The binder covers a surface of a DUF4303 domain-containing protein from Paenibacillus that is made of a long N-terminal helix, the neighbouring β-strand and several loops. It offers nonpolar side chains, charged groups and backbone available for hydrogen bonding.

Target sequence: MKPTQEIEALTAEIADVARTSFRTLFENGERYYYCTLFTTGEGHAPSISAWSWEALEREAARQGEESGTPGSTIAELIKWSYADSPYCCFRDENFDDVKQLFMEVLPLRNLKLTNGIVNLIRG

Starting design: MKKELKKLRFLLQFQVRGPETAEEAEEAIDILESYPYEEIETDEEEEKAYEELEKRIEEFLKKNQ

Here is the predicted structure of the unmutated complex.
């Protein structure tokens, strides 16, 4: 298989896994307002994260009780943070097939592959 | 291979605000997959980065065939 065909297949697999993962997560019936696919750029397999309004309220309340800070203040701080979500890395094992490529190719940290378009889709 | 790498890069860092259903999230991924990435201009530094990545991917695939 040609290298370009390998990259195309990898991209399609990542997109399909992301679709399946979000579909599974969204079955819990919560109202979502944010979803993302991300990588650290350090050779880790990509992961998904998401926030629902229900999850934000629960996590903000939990952190507020623990810290003494009002939950509404915490919610605004973490509202768009993929890493703070209890759904961060949902079904990470689904990305295992791409892990070897990321672990062996992307450790070349002087490549600026993490700069790109974010928030591309509205509507 | 540059077109394919641009597509992979942008897919790996998408963020969508406002999807309420899995179908809306899936539609966002479809739009990213169909985007005309070959028409996006790149600067000289980005061109060099893509060239180096292409070389390393080709080397990786040869070693693992």
């Amino acid at each position: 298989m040609k290298p370009t065909q390998e990259i195309e297949a990898l991209t399609a697999e990542i997109a399909d896994v992301a679709r399946t993962s979000f579909r599974t997560l969204f079955e819990n019936g919560e109202r979502y307002y944010y979803c993302t696919l991300f990588t650290t750029g350090e050779g880790h397999a990509p992961s998904i994260s998401a926030w629902s309004w229900e999850a934000l309220e629960r996590e903000a309340a939990r952190q507020g009780e623990e810290s003494g800070t009002p939950g509404s203040t915490i919610a605004e701080l973490i509202k768009w943070s993929y890493a703070d979500s209890p759904y961060c890395c949902f079904r990470d094992e689904n990305f295992d097939d791409v892990k070897q490529l990321f672990m062996e190719v992307l450790p070349l940290r002087n490549l600026k592959l993490t700069n790109g378009i974010v928030n591309l889709i509205r509507g | 291979m540059k077109k394919e790498l641009k597509k992979l890069r942008f897919l790996l860092q998408f963020q969508v605000r406002g999807p309420e259903t899995a179908e809306e999230a899936e539609e966002a991924i479809d739009i990213l997959e169909s985007y005309p990435y070959e028409e996006i201009e790149t600067d000289e530094e980005e061109e060099k980065a893509y060239e180096e990545l292409e070389k390393r991917i080709e080397e990786f695939l040869k070693k693992n065939q």

The starting design is a 65-residue minibinder with three helices and a short strand. All structures and outcomes here are computed, so every statement about binding is a prediction from a modelled interface, not a measurement. Each variant carries substitutions in the binder and is compared with the working design, the best found up to that point.

## Variant 1: positions 5, 11 and 60

L5I + L11F + F60N is predicted to diminish binding greatly, and no reliable complex emerges. In the starting design, binder Leu11 nestles among target Thr11, Ile14, Ala15 and Leu37, where an aromatic ring may be too bulky. However, F60N also removes a nonpolar side chain from target Leu101 and Val105, and L5I moves a branch point beside target Ile7. Any of these could contribute.

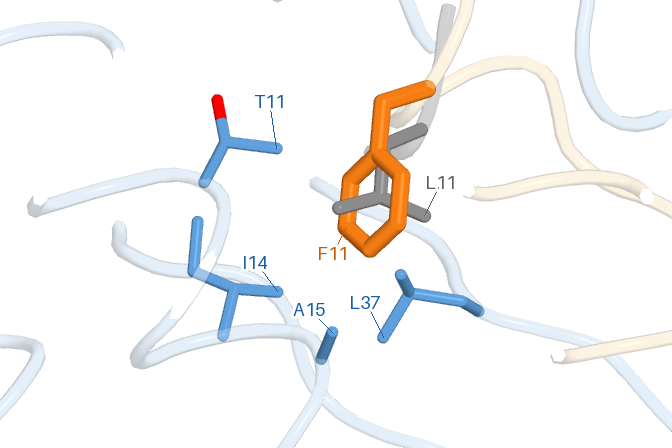
L11F beside target Thr11, Ile14, Ala15 and Leu37, with the old side chain gray, the new one orange and target residues blue. Each close-up shows one of several predicted models, with close polar atoms joined by dashes; the text follows the consensus of the predictions, so the two can differ.

## Variant 2: positions 13, 15 and 26

With Q13L + Q15L + E26Q, predicted binding is sharply diminished and the binder's placement becomes uncertain. Leucine cannot make the side-chain hydrogen bond from binder Gln15 to target Tyr34, and neutral glutamine cannot keep the salt bridge from binder Glu26 to target Arg23. These losses plausibly matter more than replacing binder Gln13, which only grazes the target.

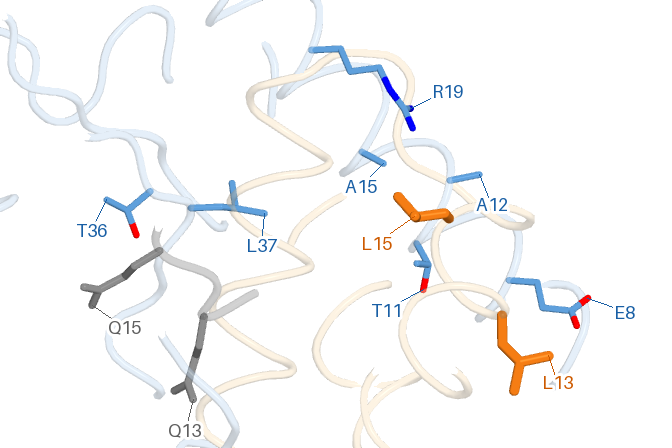
Q13L and Q15L laid onto the earlier pose, with target residues including Thr11, Ala15, Thr36 and Leu37.

## Variant 3: positions 9, 12 and 30

R9P + L12M + D30S is expected to diminish binding severely, leaving no dependable model of the complex. Binder Arg9 lies against target Leu113 and Asn115, Leu12 against target Pro46 and Phe102, and Asp30 pairs with target Arg19. Proline lacks the backbone NH a helix needs, so it may distort the first helix. Serine also forfeits the charge pair, while methionine is the mildest change chemically.

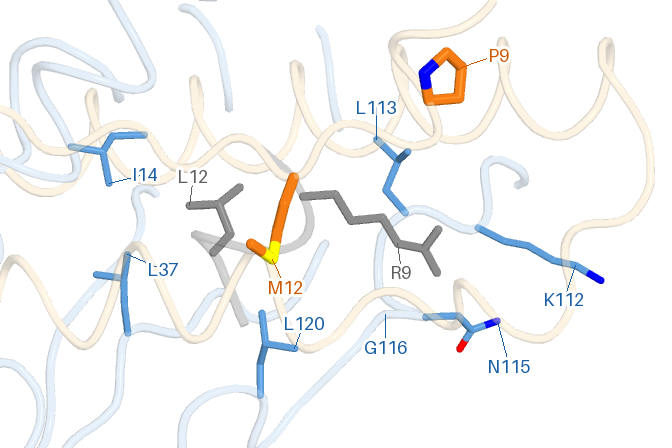
R9P and L12M laid onto the earlier pose, near target Ile14, Leu37, Leu113 and Asn115.

## Variant 4: positions 24 and 27

E24Q + E27K is predicted to boost binding greatly. Neither glutamate, both in the binder's second helix, has a lasting contact with the target, and the new Gln24 and Lys27 merely brush target Ile121 and Leu120, respectively. Elsewhere, binder Arg9 gains a hydrogen bond to the backbone of target Lys112, and binder Gln13 and Gln15 meet target Leu113 and Ile117, although binder Leu11 loses target Thr11.

The substituted residues' own contacts hardly explain so large a gain. One possibility is that less negative charge suits a target that is acidic overall. This variant becomes the working design.

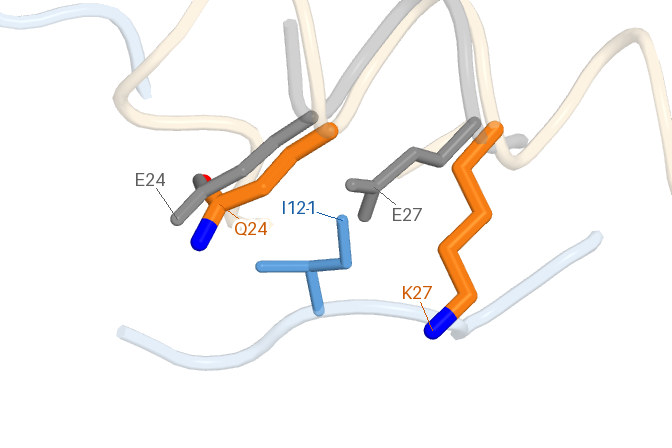
E24Q and E27K with target Ile121.

## Variant 5: positions 11 and 28

For L11S + A28G, the prediction is greatly diminished binding, with no credible bound arrangement. Small, polar serine probably leaves unfilled the space that binder Leu11 occupies beside target Ile14, Ala15 and Leu37. Glycine removes the methyl group with which binder Ala28 touches target Leu120, and it tends to loosen helices.

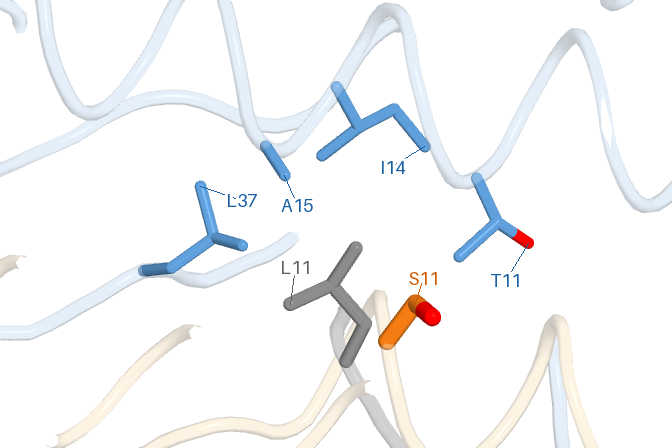
L11S among target Thr11, Ile14, Ala15 and Leu37.

## Variant 6: positions 13 and 49

Q13I + A49N is predicted to boost binding. Where binder Gln13 touches target Leu113, isoleucine reaches Ile117, Leu120 and Ile121, a greasy group likely to suit hydrocarbon better than an amide. Binder Asn49 has no persistent contact, so position 13 is the likelier source of the gain. The binder also shifts, recovering the contact between its Leu11 and target Thr11 but losing its Arg9 hydrogen bond. Both substitutions are carried forward.

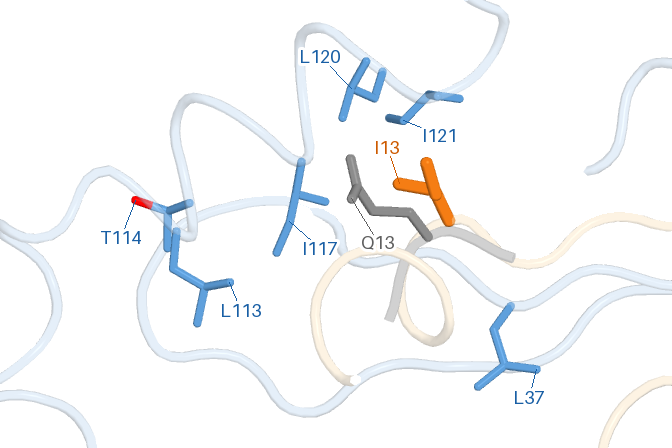
Q13I with target Leu37, Leu113, Ile117, Leu120 and Ile121.

## Variant 7: positions 13 and 20

I13Q + E20Q diminishes predicted binding. The restored binder Gln13 meets target Val118 but gives up Ile117, Leu120 and Ile121. Binder residue 20 only skims target Phe26, Glu30 and Tyr32, whether as acid or amide. The result supports a preference for isoleucine at position 13, and the working design keeps it.

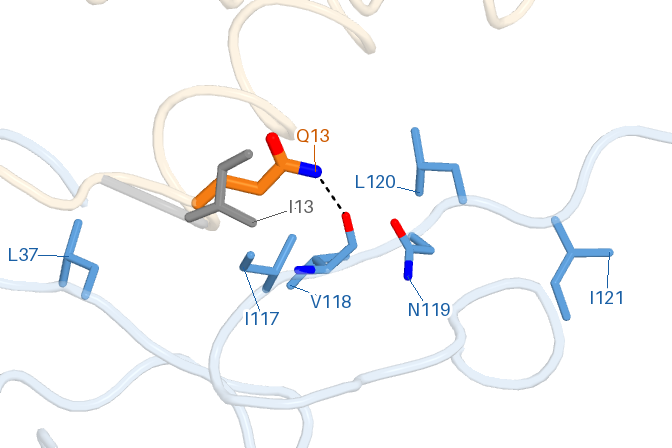
I13Q near target Ile117, Val118, Leu120 and Ile121.

## Variant 8: positions 8 and 15

A large drop in binding is predicted for L8R + Q15A, which yields no trustworthy complex. Arginine puts a charge where binder Leu8 rests against target Leu10 and Thr11. Alanine removes the hydrogen bond from binder Gln15 to target Tyr34, along with most of the side chain lying against Tyr34 and Thr36. As in variant 2, losing Gln15 accompanies a steep decline, but it is not the only change.

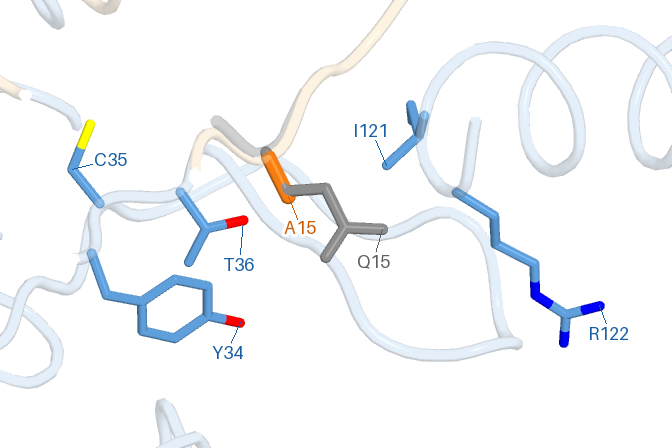
Q15A beside target Tyr34, Cys35 and Thr36.

## Variant 9: positions 20, 25 and 49

E20Q + A25V + N49A is predicted to boost binding. Binder Ala25 touches target Phe22, whereas the larger valine reaches both Phe22 and Phe26, plausibly covering this aromatic patch more fully. Binder Gln20 makes only a glancing contact with target Phe26, and residue 49 stays out of steady reach of the target. Binder Met1 gains target Pro3 and Thr4, while binder Phe14 and Ile29 lose some packing.

Val25 is the most direct explanation, though it is not tested alone. The working design takes all three substitutions, returning position 49 to alanine.

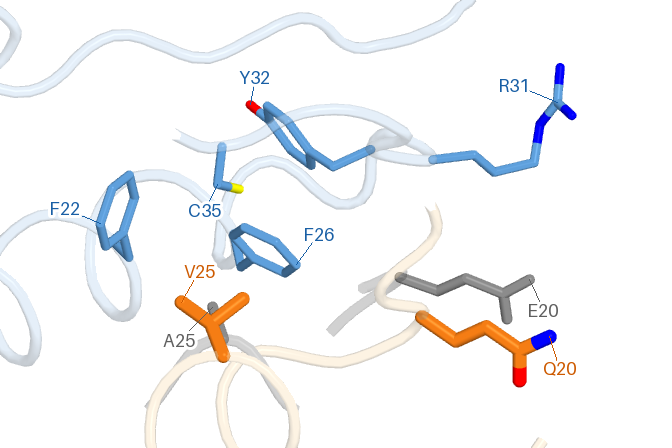
E20Q and A25V near target Phe22, Phe26, Arg31 and Tyr32.

## Variant 10: positions 11, 17 and 22

L11R + R17M + A22V is expected to diminish binding drastically, and the binder finds no well-defined position. Arginine at position 11 would push a charge into the largely nonpolar site around target Ile14 and Leu37. Methionine replaces binder Arg17 against target Tyr34 and Trp80, aromatic rings that can favor a cation. Valine adds bulk where binder Ala22 meets target Arg23 and Phe26. Their separate costs are unknown.

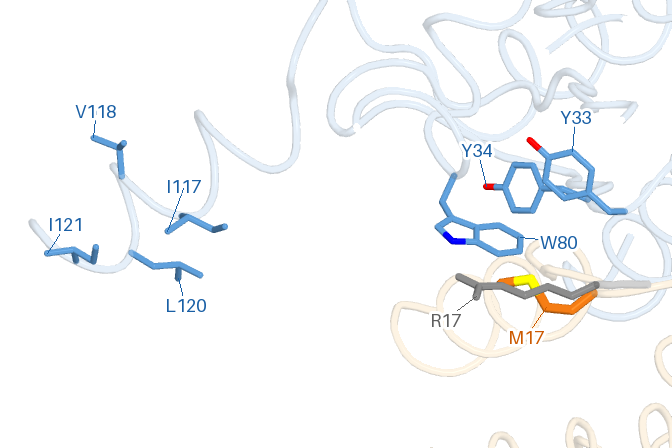
R17M with target residues including Tyr33, Tyr34 and Trp80.

## Variant 11: positions 14, 16 and 22

Predicted binding is heavily diminished by F14W + V16Y + A22R, again without a reliable complex. Binder Phe14 and Val16 form backbone hydrogen bonds with target Leu37 and Cys35, pairing the binder with the target's strand. Larger rings could keep these backbones apart. Arginine at binder position 22 would also bring bulk and like charge close to target Arg23.

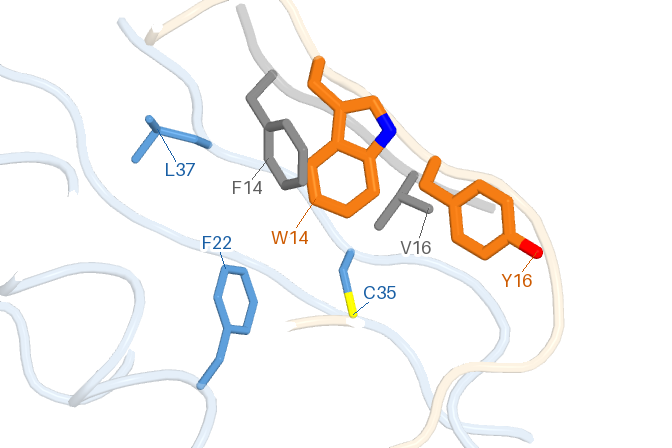
F14W and V16Y beside target Phe22, Cys35 and Leu37.

## Variant 12: positions 4 and 33

E4W + E33Q is predicted to diminish binding substantially. Binder Trp4 hydrogen-bonds to target Thr4 and removes the like-charge encounter with target Glu8, both apparently helpful changes. Yet binder Gln33 loses the salt bridge to target Arg19, and binder Met1 comes away from target Pro3, Thr4 and Ile7. These losses seem to outweigh the new hydrogen bond.

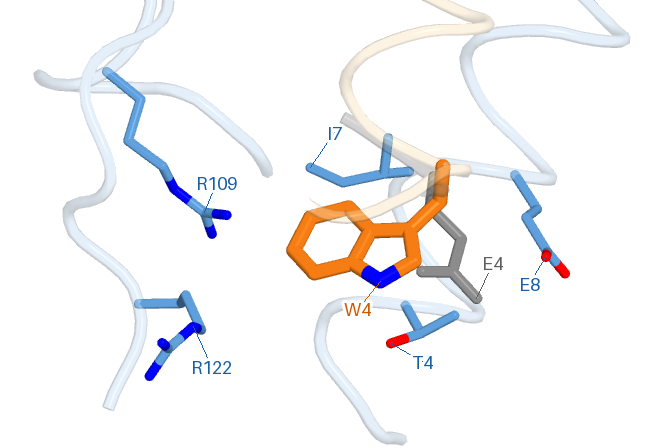
E4W near target Thr4, Ile7 and Glu8.

## Variant 13: positions 9 and 33

R9I + E33A also greatly diminishes predicted binding. Binder residue 9 trades target Leu111 for Ile117, while binder Ala33 just brushes target Ala15 and cannot pair with Arg19. Binder Phe14 and Leu8 gain packing, but Met1 and Leu5 lose some. The missing salt bridge, shared with variant 12, is a likely contributor.

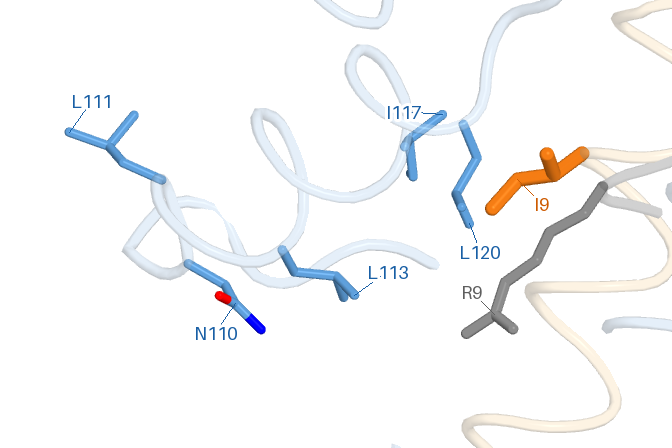
R9I near target Leu111, Leu113 and Ile117.

## Variant 14: positions 8 and 12

With L8F + L12N, binding is expected to diminish markedly. The binder shifts, and its residue 8 exchanges target Thr11 and Leu106 for Leu10, Ile14 and Phe102. Binder Asn12 makes a backbone hydrogen bond to target Thr39 but lacks leucine's contacts with Pro46 and Phe102. A polar amide is probably a poor match for those nonpolar rings. Binder Met1 also loses its hold.

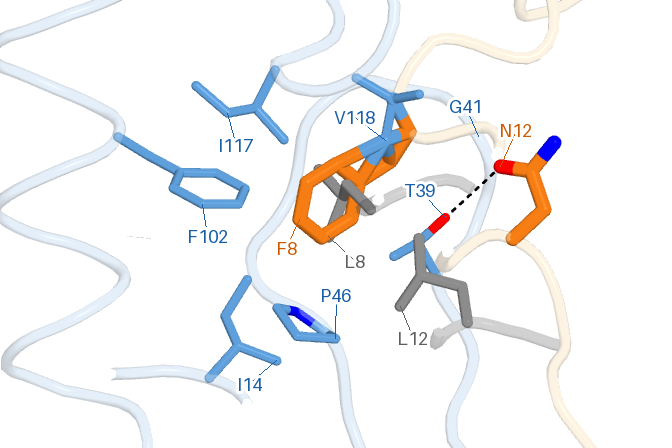
L8F and L12N, with the old binder laid onto the new pose, near target Ile14, Thr39, Pro46 and Phe102.

## Variant 15: positions 4 and 50

E4D + Y50F is predicted to diminish binding. The shorter binder Asp4 retains target Thr4 and Ile7 but no longer reaches Glu8, and binder Met1 loses its contacts. Binder residue 50 has no regular target partner in either form. Aspartate favors helices less than glutamate does, so fraying at the binder's N-terminus is one possible cause.

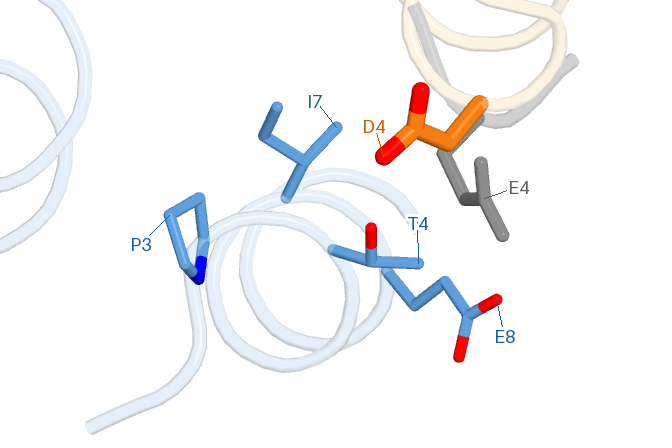
E4D beside target Pro3, Thr4, Ile7 and Glu8.

## Variant 16: positions 26 and 30

The model predicts greatly diminished binding for E26Q + D30Y. Binder Gln26 keeps a hydrogen bond to target Arg23 in place of the salt bridge, while binder Tyr30 fails to engage the target where aspartate pairs with Arg19. The binder shifts and gains contacts through its Arg9, Phe10 and Phe14, but these apparently cannot replace the charge pairing.

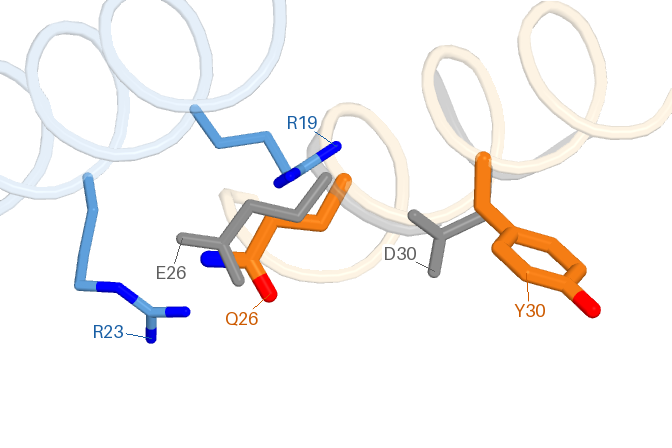
E26Q and D30Y with target Arg19 and Arg23.

## Variant 17: positions 12 and 33

L12H + E33V is predicted to diminish binding strongly. In a shifted complex, the more polar binder His12 keeps target Pro46 and reaches Thr39 and Ile117, but loses Phe102. Binder Val33 rests against target Thr11 and Ala15 without the bridge to Arg19. Every replacement of Glu33 has accompanied a large loss, which suggests its charge matters, although each comes with a second substitution.

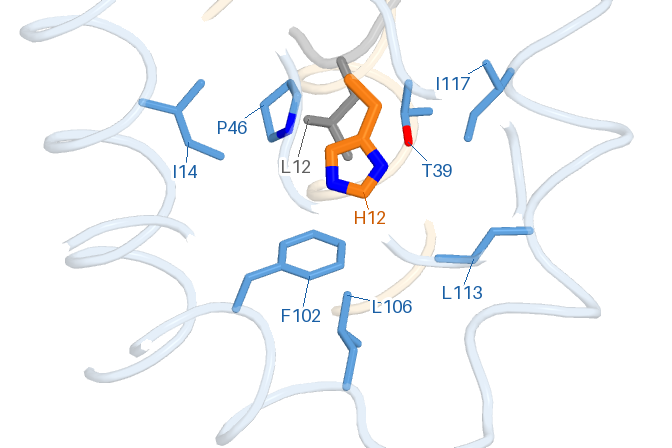
L12H near target Thr39, Pro46, Phe102 and Ile117.

## Variant 18: positions 10, 11 and 50

F10L + L11I + Y50F brings a large predicted loss of binding. Binder Ile11 retains target Thr11, Ile14 and Leu37 but misses Ala15, and binder Leu8 moves from target Thr11 toward Ile7 and Leu10. The site may be sensitive to shape as well as hydrophobicity. These modest changes do not fully explain the loss, and binder positions 10 and 50, which lack stable target contacts, could act through the binder's own fold.

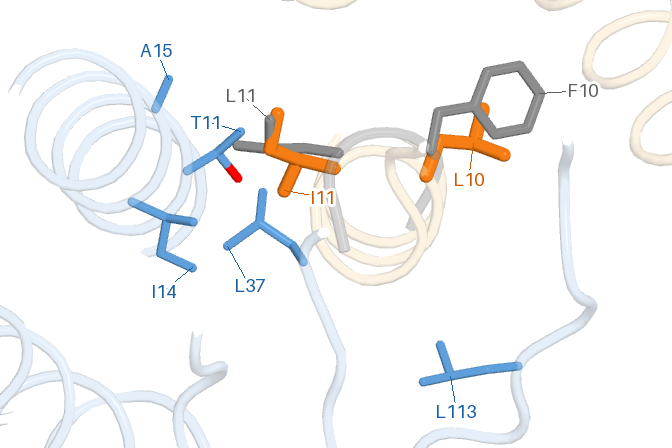
F10L and L11I near target Thr11, Ile14, Ala15, Leu37 and Leu113.

## The resulting design

The best design overall is variant 9, which differs from the start by Q13I + E20Q + E24Q + A25V + E27K. Its interface is modelled with confidence, and it is predicted to bind far better than the starting design.

Final design: MKKELKKLRFLLIFQVRGPQTAEQVEKAIDILESYPYEEIETDEEEEKAYEELEKRIEEFLKKNQ

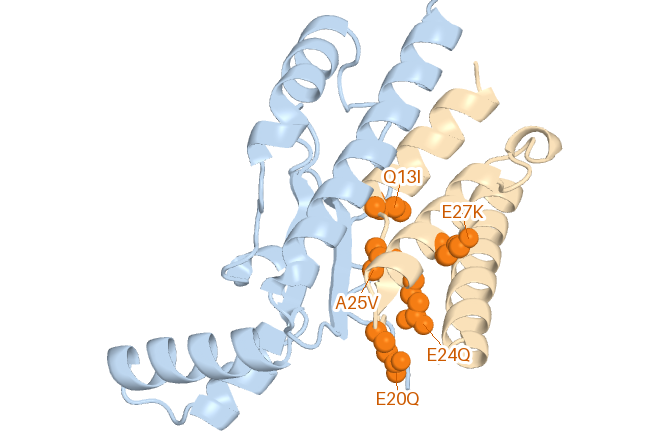
The whole final complex, with the target pale blue, the binder pale orange and side chains that differ from the start as orange spheres.

Because substitutions come in groups, preferences at single positions remain inferences. In the binder's first helix, the predictions favor leucine at positions 8, 11 and 12, facing target Thr11, Ile14, Leu37, Pro46 and Phe102. Position 11 looks especially particular, since variants with aromatic, small polar, charged or β-branched replacements all fare poorly. Isoleucine is favored at position 13, near the target's nonpolar C-terminal stretch, where it contacts Leu113 in the final model.

The predictions also favor preserving the backbone pairing of binder Phe14, Val16 and Gly18 with target Leu37, Cys35 and Tyr33, and keeping binder Gln15 and Arg17 against target Tyr34. In the second helix, they favor valine at position 25 against target Phe22 and Phe26, and acids at positions 26, 30 and 33 to meet target Arg23 and Arg19. Less negative charge appears helpful at peripheral positions 24 and 27. The changes to avoid, on these predictions, are neutralizing the acids that pair with the target's arginines, putting polar groups in place of the interface leucines, crowding the paired strand and introducing residues that weaken the helices.